Nanobody mutants against an archaeal nucleotidyltransferase domain

The site on this archaeal nucleotidyltransferase domain-containing protein posed a mixed chemical problem. Acidic side chains lay among aromatic and aliphatic ones, across helices, strands and loops, so a binder had to cover nonpolar surface without burying charges that lacked partners. All structures and outcomes here came from computer prediction, and none was tested experimentally.

Target sequence: MSEKIKEVILDTARKYNVEVEKIILFGSRAKGDHKKGSDWDIMVVTKNEIRNEDEDKFWMEIDKKLVELGIIPELIVVPKEIFEKHKRPAYVFYYAEKEGTVLYQD

Starting nanobody: EVQLVESGGGLVQPGGSLRLSCVGSGRNVNNFYFGWYRQAPGQEPEFLARIGRKGYTIYADSVKGRFTISRDLAKSTVYLQMDYLKPEDTAVYYCNAFDRRYYERAWGQGTQVTVSS

Structure prediction before any mutation:
């Protein structure tokens, strides 16, 4: 399942000319204590900012493809600059980095 | 902070219809992605549908063709139209929202739907 998630994200990134820095699985799925029907917490860290309209299309295509595979994602797409700036306990980025499993690293 | 309030639940006979509403407040929710989930007692939450901007929608197979998600951006409201209701649709229905710009999630309090003779 993790390989399919990685493939969907990287294929979609190629389509939209998005450079992916890292893909992190976090939450209950990363800890191995998930239950049937639990959401997949997924963070996609991009190398550069994406224009808002392109980021929406990128996000929506990944969400649609994953749901079609039976994966219900909670998908976050974030530029590296924002990810690095917001590593504090008030932000989901802190927990993704601290507790997550890296599915892809460029 | 985003606040979500569901409404429109109630008692309905099998084969009937209900329309649920989820009103967002606290900040502009136009860029939020909204979803509907339900949870019956002793069960895990079940995803039903998600809606984004500009016509993006997706449905779980279990409700495809019977449930329709829609939104009114001017009213900051998301709807779930539920048709041909069955006793197994009995649950508390929750909306949630995600804003990718602020990376924030919110859940409503839930609204009870009971399908019974």
């Amino acid at each position: 399942m993790s390989e399919k998630i990685k493939e969907v994200i990287l294929d979609t990134a190629r389509k939209y000319n998005v450079e992916v820095e890292k893909i992190i699985l976090f939450g209950s799925r990363a800890k191995g204590d998930h239950k049937k029907g639990s959401d997949w917490d997924i963070m996609v860290v991009t190398k550069n900012e994406i224009r808002n309209e392109d980021e929406d299309k990128f996000w929506m295509e990944i969400d649609k493809k994953l749901v079609e595979l039976g994966i219900i994602p909670e998908l976050i797409v974030v530029p590296k600059e924002i990810f690095e700036k917001h590593k504090r306990p008030a932000y989901v980025f802190y927990y993704a980095e601290k507790e997550g499993t890296v599915l892809y690293q460029d | 902070e985003v606040q979500l309030v569901e409404s429109g639940g109630g008692l309905v006979q099998p084969g009937g219809s209900l329309r649920l509403s989820c009103v967002g407040s606290g900040r502009n929710v136009n860029n939020f992605y909204f979803g509907w989930y339900r949870q019956a007692p002793g069960q895990e939450p079940e995803f039903l549908a998600r809606i984004g901007r500009k016509g993006y929608t997706i449905y779980a197979d279990s409700v495809k063709g019977r449930f329709t998600i829609s939104r009114d951006l001017a009213k900051s409201t998301v709807y779930l139209q539920m048709d041909y209701l069955k006793p197994e649709d009995t649950a508390v229905y929750y909306c949630n929202a995600f804003d990718r710009r602020y990376y924030e999630r919110a859940w409503g309090q839930g609204t009870q739907v009971t399908v019974s003779s």

Numbering ran sequentially along each chain, without an antibody numbering scheme. The starting nanobody laid CDR1 and CDR2 against the target helix carrying Asp56, Trp59, Met60 and Asp63, while CDR3 reached the strand residues Asp41, Glu74 and Ile76. Each mutant was made from the best design so far, and every mutation was in the binder.

Mutant 1. Arginine 105 to threonine, in CDR3, appeared to lower predicted affinity relative to the starting design. The arginine had formed salt bridges with the target's Asp41 and Glu74, and the mutant could not be placed reliably. A short, neutral side chain presumably served this acidic pair poorly.

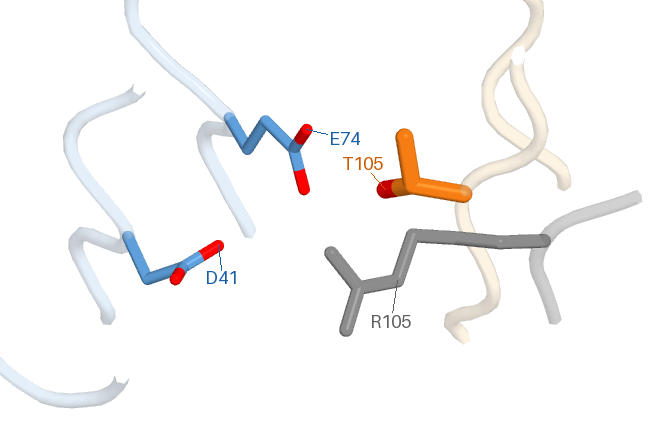
Arginine 105 to threonine near target Asp41 and Glu74, with the old side chain gray, the new one orange and target residues blue. Dashes in these pictures mark polar contacts in a single prediction; some don't hold up in repeat predictions, and the text doesn't count them.

Mutant 2. The computed verdict on tyrosine 103 to isoleucine, in CDR3, was reduced binding. The ring had rested against target Ile76, Val78 and Phe93. Isoleucine is also hydrophobic, so its branched shape may have been the difficulty, but the complex was too uncertain to tell.

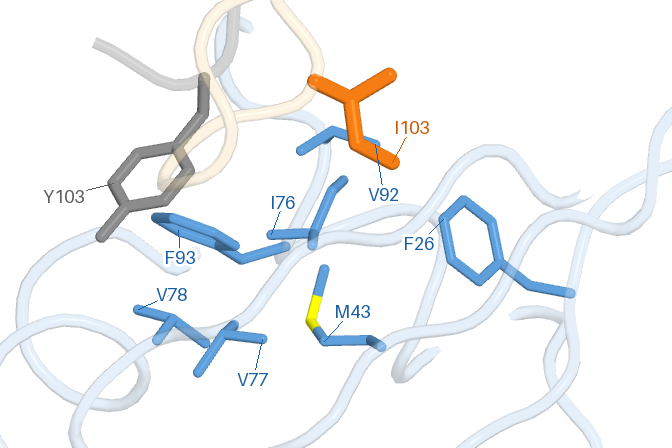
Tyrosine 103 to isoleucine, overlaid on the earlier design's pose, near target Ile76, Val78 and Phe93.

Mutant 3. Predicted affinity after isoleucine 58 to tyrosine, in CDR2, stood above that of the starting design. Isoleucine had touched target Lys64 and Val67, whereas tyrosine lay along Met60, Asp63 and Lys64 and hydrogen-bonded to Asp63. The broader side chain probably covered the helix better. This became the best design so far.

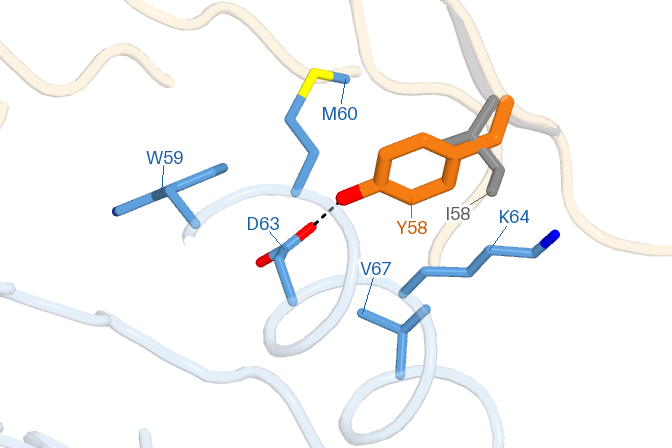
Isoleucine 58 to tyrosine, with the old binder overlaid on the new pose, near target Met60, Asp63, Lys64 and Val67.

Mutant 4. Relative to mutant 3, combining tyrosine 33 to phenylalanine (CDR1), glycine 52 to alanine (CDR2) and tyrosine 102 to phenylalanine (CDR3) was predicted to bind worse. Position 33 lost its hydrogen bond to target Asp56, although both it and Ala52 now pressed against Met60. Neither ring at 102 engaged the target steadily. The lost bond may have outweighed the added packing, but no mutation was isolated.

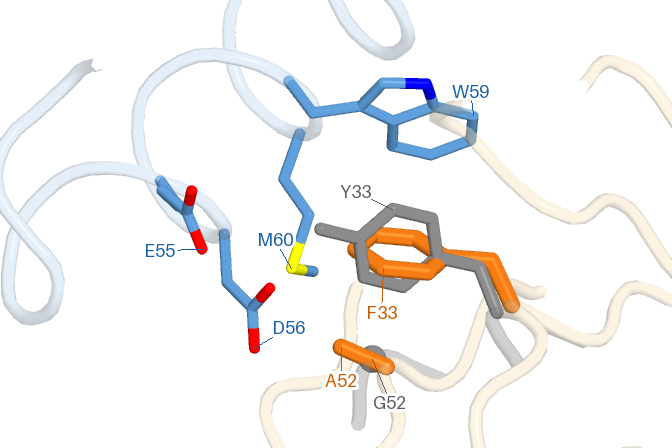
Tyrosine 33 to phenylalanine and glycine 52 to alanine near target Asp56, Trp59 and Met60.

Mutant 5. Arginine 50 to phenylalanine (CDR2), tyrosine 58 to arginine and phenylalanine 98 to histidine (CDR3) gave a binder predicted to be far looser, with no dependable placement. The binder's Arg50 and Tyr58 had made polar bonds to target Asp63, and its Phe98 had touched Trp59 and Ile76. Disturbing these together plausibly undid the hold on the helix.

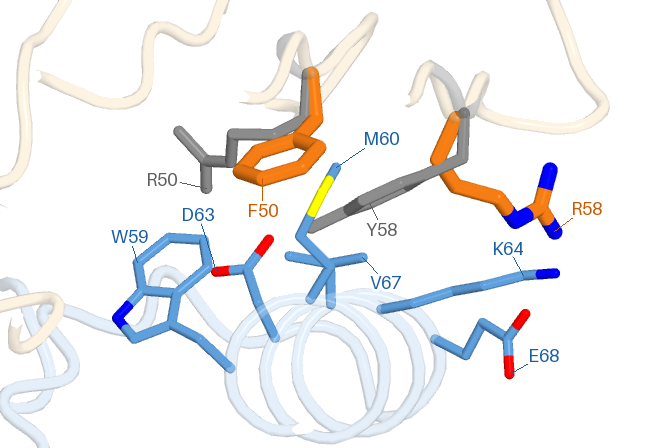
Tyrosine 58 to arginine and arginine 50 to phenylalanine, overlaid on the earlier design's pose, near target Trp59, Met60, Asp63 and Lys64.

Mutant 6. With arginine 53 to serine (CDR2), phenylalanine 98 to lysine and arginine 105 to threonine, modelled affinity seemed lower than for mutant 3. The arginines' salt bridges gave way to hydrogen bonds, from Ser53 to target Asp56 and from Thr105 to target Glu74. The new lysine paired with Glu74 but left Ile76, apparently too little compensation.

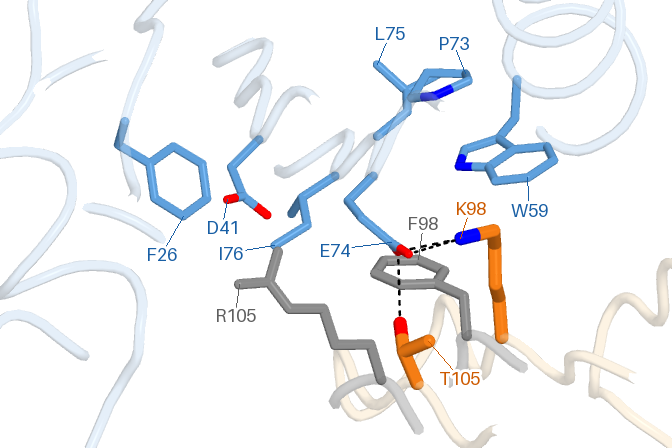
Phenylalanine 98 to lysine and arginine 105 to threonine near target Asp41, Trp59, Glu74 and Ile76.

Mutant 7. The verdict on tyrosine 33 to methionine, tyrosine 103 to tryptophan and arginine 105 to asparagine was sharply reduced predicted binding. No trustworthy arrangement emerged. Asparagine lacked the charge that had engaged target Asp41 and Glu74, methionine lacked the hydroxyl for Asp56, and tryptophan may have crowded the patch around Ile76.

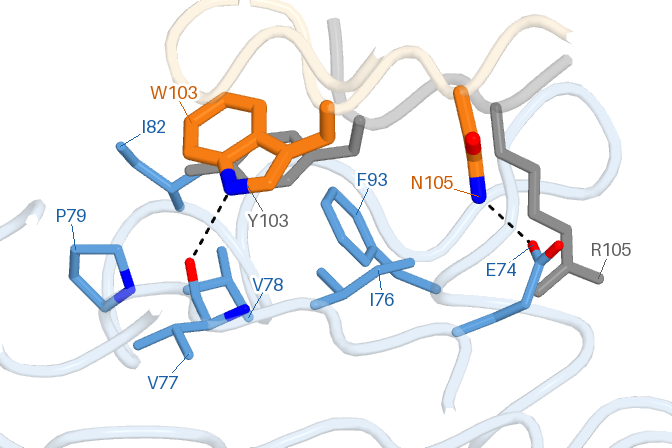
Tyrosine 103 to tryptophan and arginine 105 to asparagine near target Glu74, Ile76, Val78 and Phe93.

Mutant 8. Computed affinity after tyrosine 33 to phenylalanine, tyrosine 102 to phenylalanine and tyrosine 103 to glycine stood above that of mutant 3. Phe33 again exchanged its hydrogen bond for contact with target Met60. Gly103 only grazed target Ile76, but Phe102 now reached the target's Ile82, His86, Tyr91 and Phe93, and the backbone of binder Arg100 bonded to that of target Val77.

Mutant 4 had carried both phenylalanines without these CDR3 contacts, suggesting that glycine let the loop resettle, although the mutants also differed at position 52. All three mutations were carried forward.

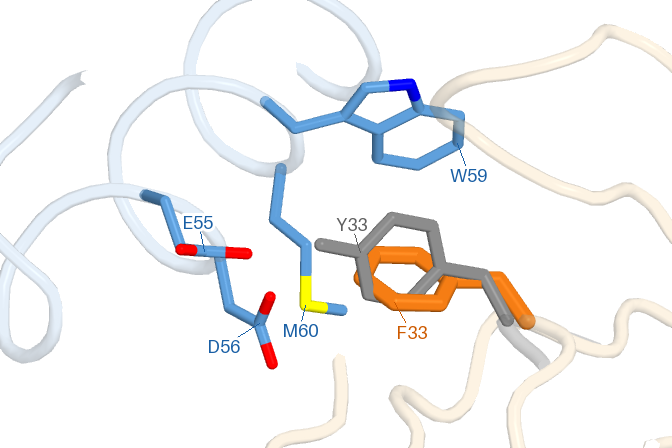
Tyrosine 33 to phenylalanine near target Asp56, Trp59 and Met60.

Mutant 9. Relative to mutant 8, lysine 54 to serine (CDR2), with asparagine 96 to alanine and arginine 101 to lysine (both CDR3), was expected to bind far worse. Ser54 hydrogen-bonded to target Asp56, which the lysine had leaned against, and position 96 still had no lasting contact. Lys101 kept the salt bridge to target Glu49 but left Ile82, while binder Arg53 lost its pairing with target Glu55. These modest shifts did not explain so large a drop.

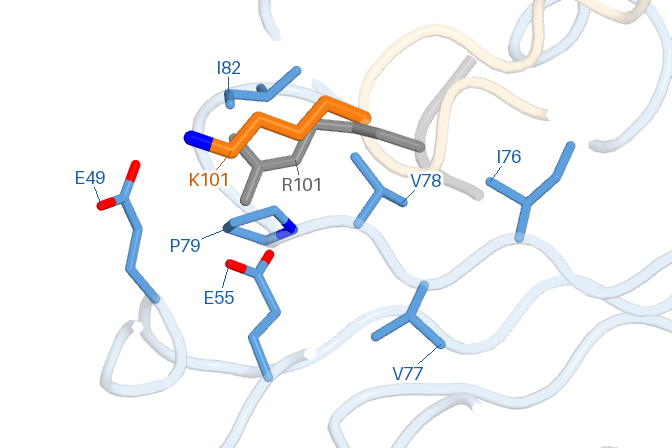
Arginine 101 to lysine near target Glu49, Glu55 and Ile82.

Mutant 10. Tyrosine 56 to tryptophan (CDR2) with tyrosine 58 to asparagine gave a binder predicted to be about on par with mutant 8, which was retained. The tryptophan added target Lys57 to the existing Met60 contact. The asparagine covered less helix but hydrogen-bonded to target Asp63 and the backbone of Met60, so gains and losses may have cancelled.

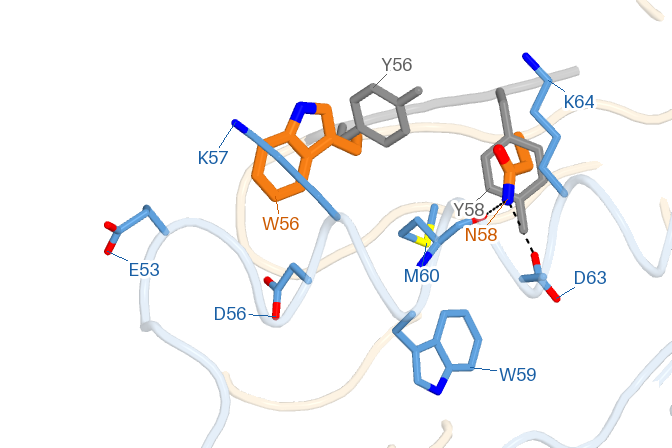
Tyrosine 58 to asparagine and tyrosine 56 to tryptophan near target Lys57, Met60, Asp63 and Lys64.

Mutant 11. Tyrosine 58 to aspartate with arginine 105 to histidine appeared to lower computed affinity. The aspartate formed a salt bridge with target Lys64 but gave up Met60 and Asp63. The histidine merely brushed target Glu74, and the arginine's salt bridges to it and Asp41 were gone. The new ion pair seemingly could not repay these losses.

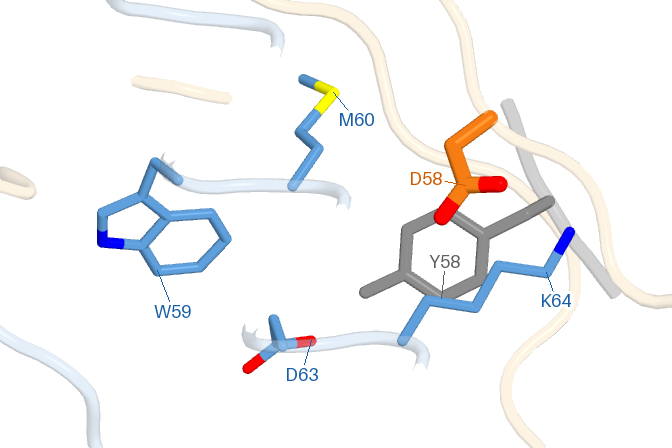
Tyrosine 58 to aspartate near target Met60, Asp63 and Lys64.

Mutant 12. The modelled verdict on arginine 50 to tyrosine with asparagine 96 to tyrosine was greatly reduced binding, and the nanobody's position was left uncertain. Asn96 had made no steady contact, whereas Arg50 had paired with target Asp63. Losing that charge was a likely cause, though added bulk at 96 could have contributed.

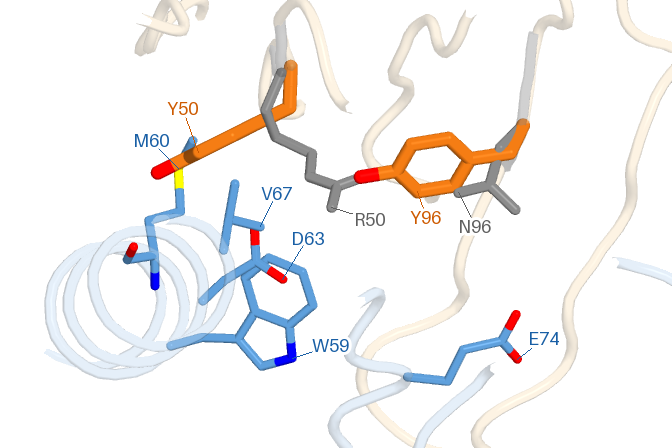
Arginine 50 to tyrosine and asparagine 96 to tyrosine, overlaid on the earlier design's pose, near target Trp59, Asp63 and Glu74.

Mutant 13. Predicted affinity after arginine 50 to serine, arginine 53 to proline and phenylalanine 102 to isoleucine stood far below that of mutant 8. The model found no convincing complex. The mutations removed the arginines paired with target Asp63, Glu55 and Asp56, along with the ring against His86 and Tyr91, and any of these losses could have mattered.

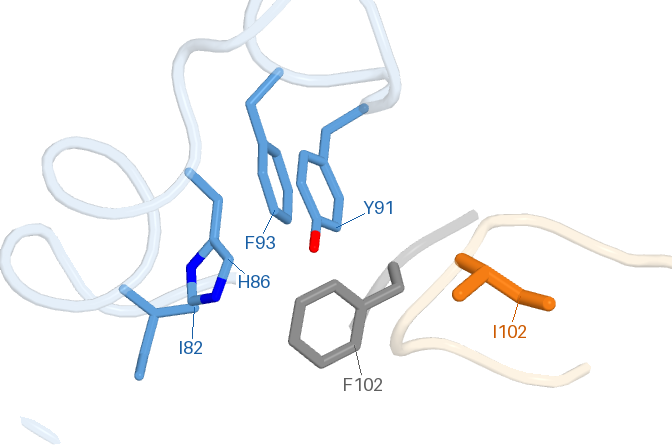
Phenylalanine 102 to isoleucine near target Ile82, His86, Tyr91 and Phe93.

Mutant 14. Relative to mutant 8, glycine 52 to serine with phenylalanine 98 to isoleucine was predicted to bind better. Glycine had scarcely reached target Met60, whereas serine nestled against it and hydrogen-bonded to Asp56. Binder Lys54 also gained hydrogen bonds to target Asn52 and Asp56. Ile98 kept target Trp59 but lost the contacts with Glu74, Leu75 and Ile76, so the gain plausibly arose in CDR2, though neither mutation was tried alone. Both were carried forward.

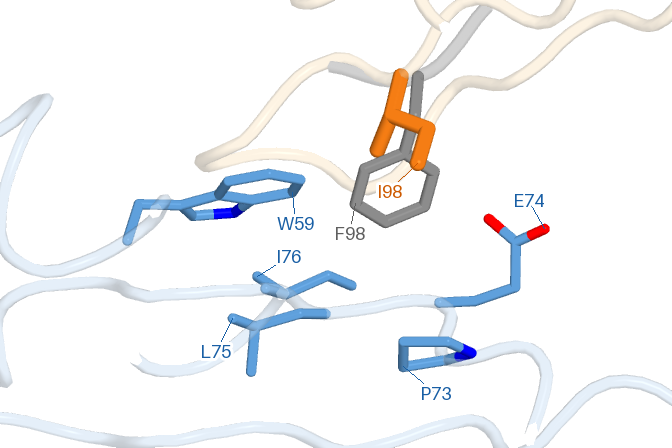
Phenylalanine 98 to isoleucine near target Trp59, Glu74, Leu75 and Ile76.

Mutant 15. Serine 52 to tyrosine gave a binder predicted to be far looser than mutant 14. The tyrosine touched target Asp56 but lost the hydrogen bond and the Met60 contact, and binder Arg50 came away from target Trp59 and Met60. The ring was probably too large for this space.

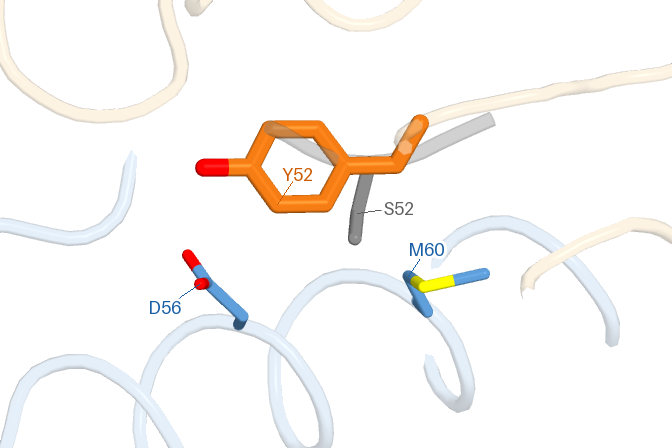
Serine 52 to tyrosine near target Asp56 and Met60.

Mutant 16. Phenylalanine 102 to histidine seemed to lower modelled affinity. Phenylalanine had lain against target Ile82, His86, Tyr91 and Phe93, while histidine only skimmed Val92 and Phe93. A smaller, more polar ring apparently suited this largely nonpolar patch less well.

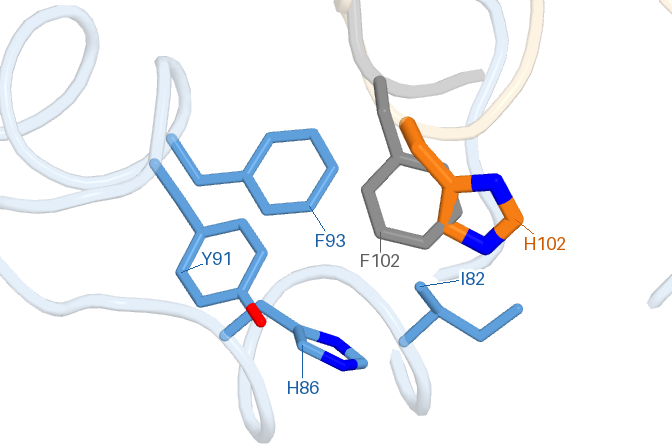
Phenylalanine 102 to histidine near target Ile82, His86, Tyr91 and Phe93.

Mutant 17. The computed verdict on tyrosine 58 to phenylalanine, arginine 100 to glutamine (CDR3) and arginine 101 to serine was improved binding over mutant 14. Phe58 still covered target Met60, Asp63 and Lys64, without the tyrosine's hydrogen bonds. The arginines' salt bridges to target Glu49 and Glu55 disappeared, and binder Phe102 left Ile82 and Phe93.

In exchange, Gln100 lay against target Trp59 and Ile76 and hydrogen-bonded to Trp59 and the backbone of Leu75 and Val77. Ser101 made a backbone hydrogen bond to target His86. Close-fitting neutral groups may have been worth more than those ion pairs. The three mutations were carried forward together.

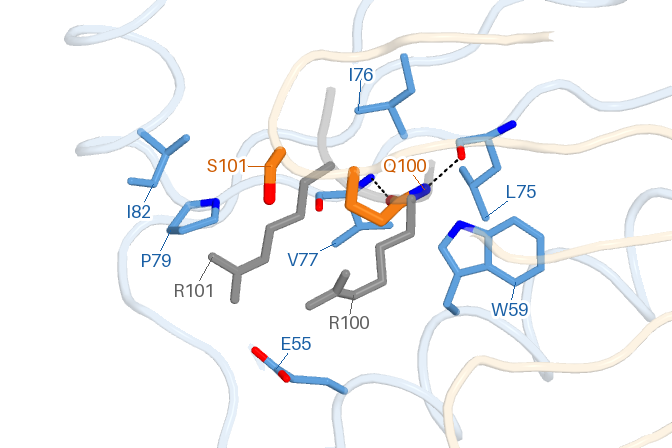
Arginine 100 to glutamine and arginine 101 to serine near target Glu55, Trp59, Leu75, Ile76 and Val77.

Mutant 18. Expected affinity after arginine 50 to glutamine, threonine 57 to serine (CDR2) and serine 101 to asparagine stood far below that of mutant 17, with no reliable binding geometry. Thr57 had hardly met target Met60, and Ser101 had bonded to His86 through the backbone. Arg50 had lain across target Trp59 and Met60 while pairing with Asp63, making its loss the likeliest cause.

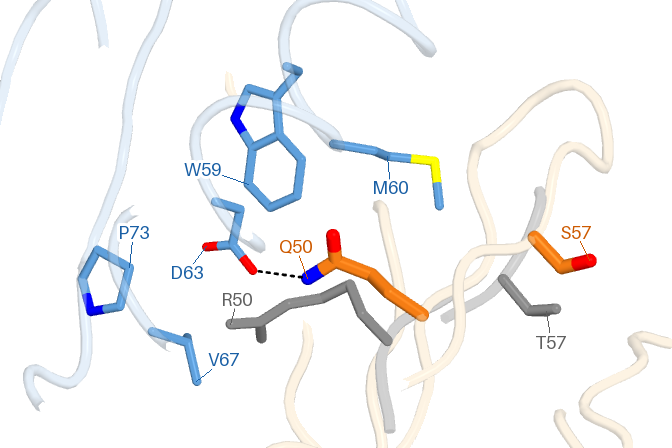
Arginine 50 to glutamine and threonine 57 to serine near target Trp59, Met60 and Asp63.

Mutant 17 was the best design overall, with a confidently modelled interface and predicted binding far better than that of the starting nanobody.

Final nanobody: EVQLVESGGGLVQPGGSLRLSCVGSGRNVNNFFFGWYRQAPGQEPEFLARISRKGYTFYADSVKGRFTISRDLAKSTVYLQMDYLKPEDTAVYYCNAIDQSFGERAWGQGTQVTVSS

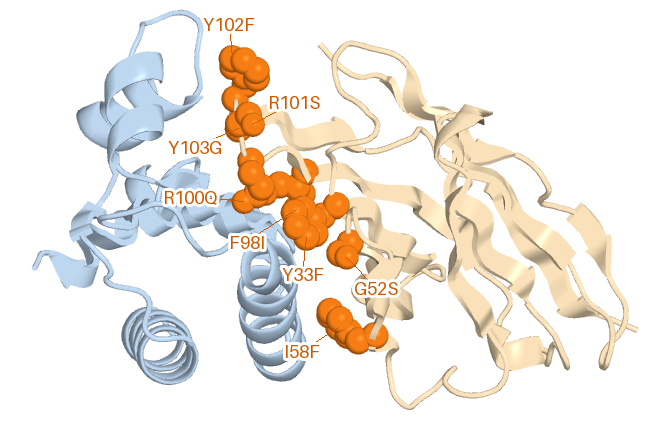
The whole final complex, with the target pale blue, the binder pale orange and side chains that differ from the start as orange spheres.

Against the target helix, the predictions favored binder Arg50 paired with Asp63, binder Arg53 paired with Glu55 and Asp56, and a small hydrogen-bonding serine at 52. Around these, they favored aromatic rings at binder positions 33 and 58 over target Met60, although asparagine at 58 was tolerated alongside tryptophan at 56. In CDR3, they favored Ile98 against target Trp59, Gln100 bonded to the strand backbone, Ser101 by target His86, a nonpolar ring at 102 with glycine beside it, and Arg105 against target Asp41 and Glu74. Several of these preferences rested on combined mutations only.

The changes to avoid were replacing Arg105, placing a bulky ring at 52 and making the ring at 102 polar. Every mutant lacking Arg50 was also predicted to bind far worse, though each carried other mutations. Positive charge was not favored everywhere, since the best design did without it at 100 and 101.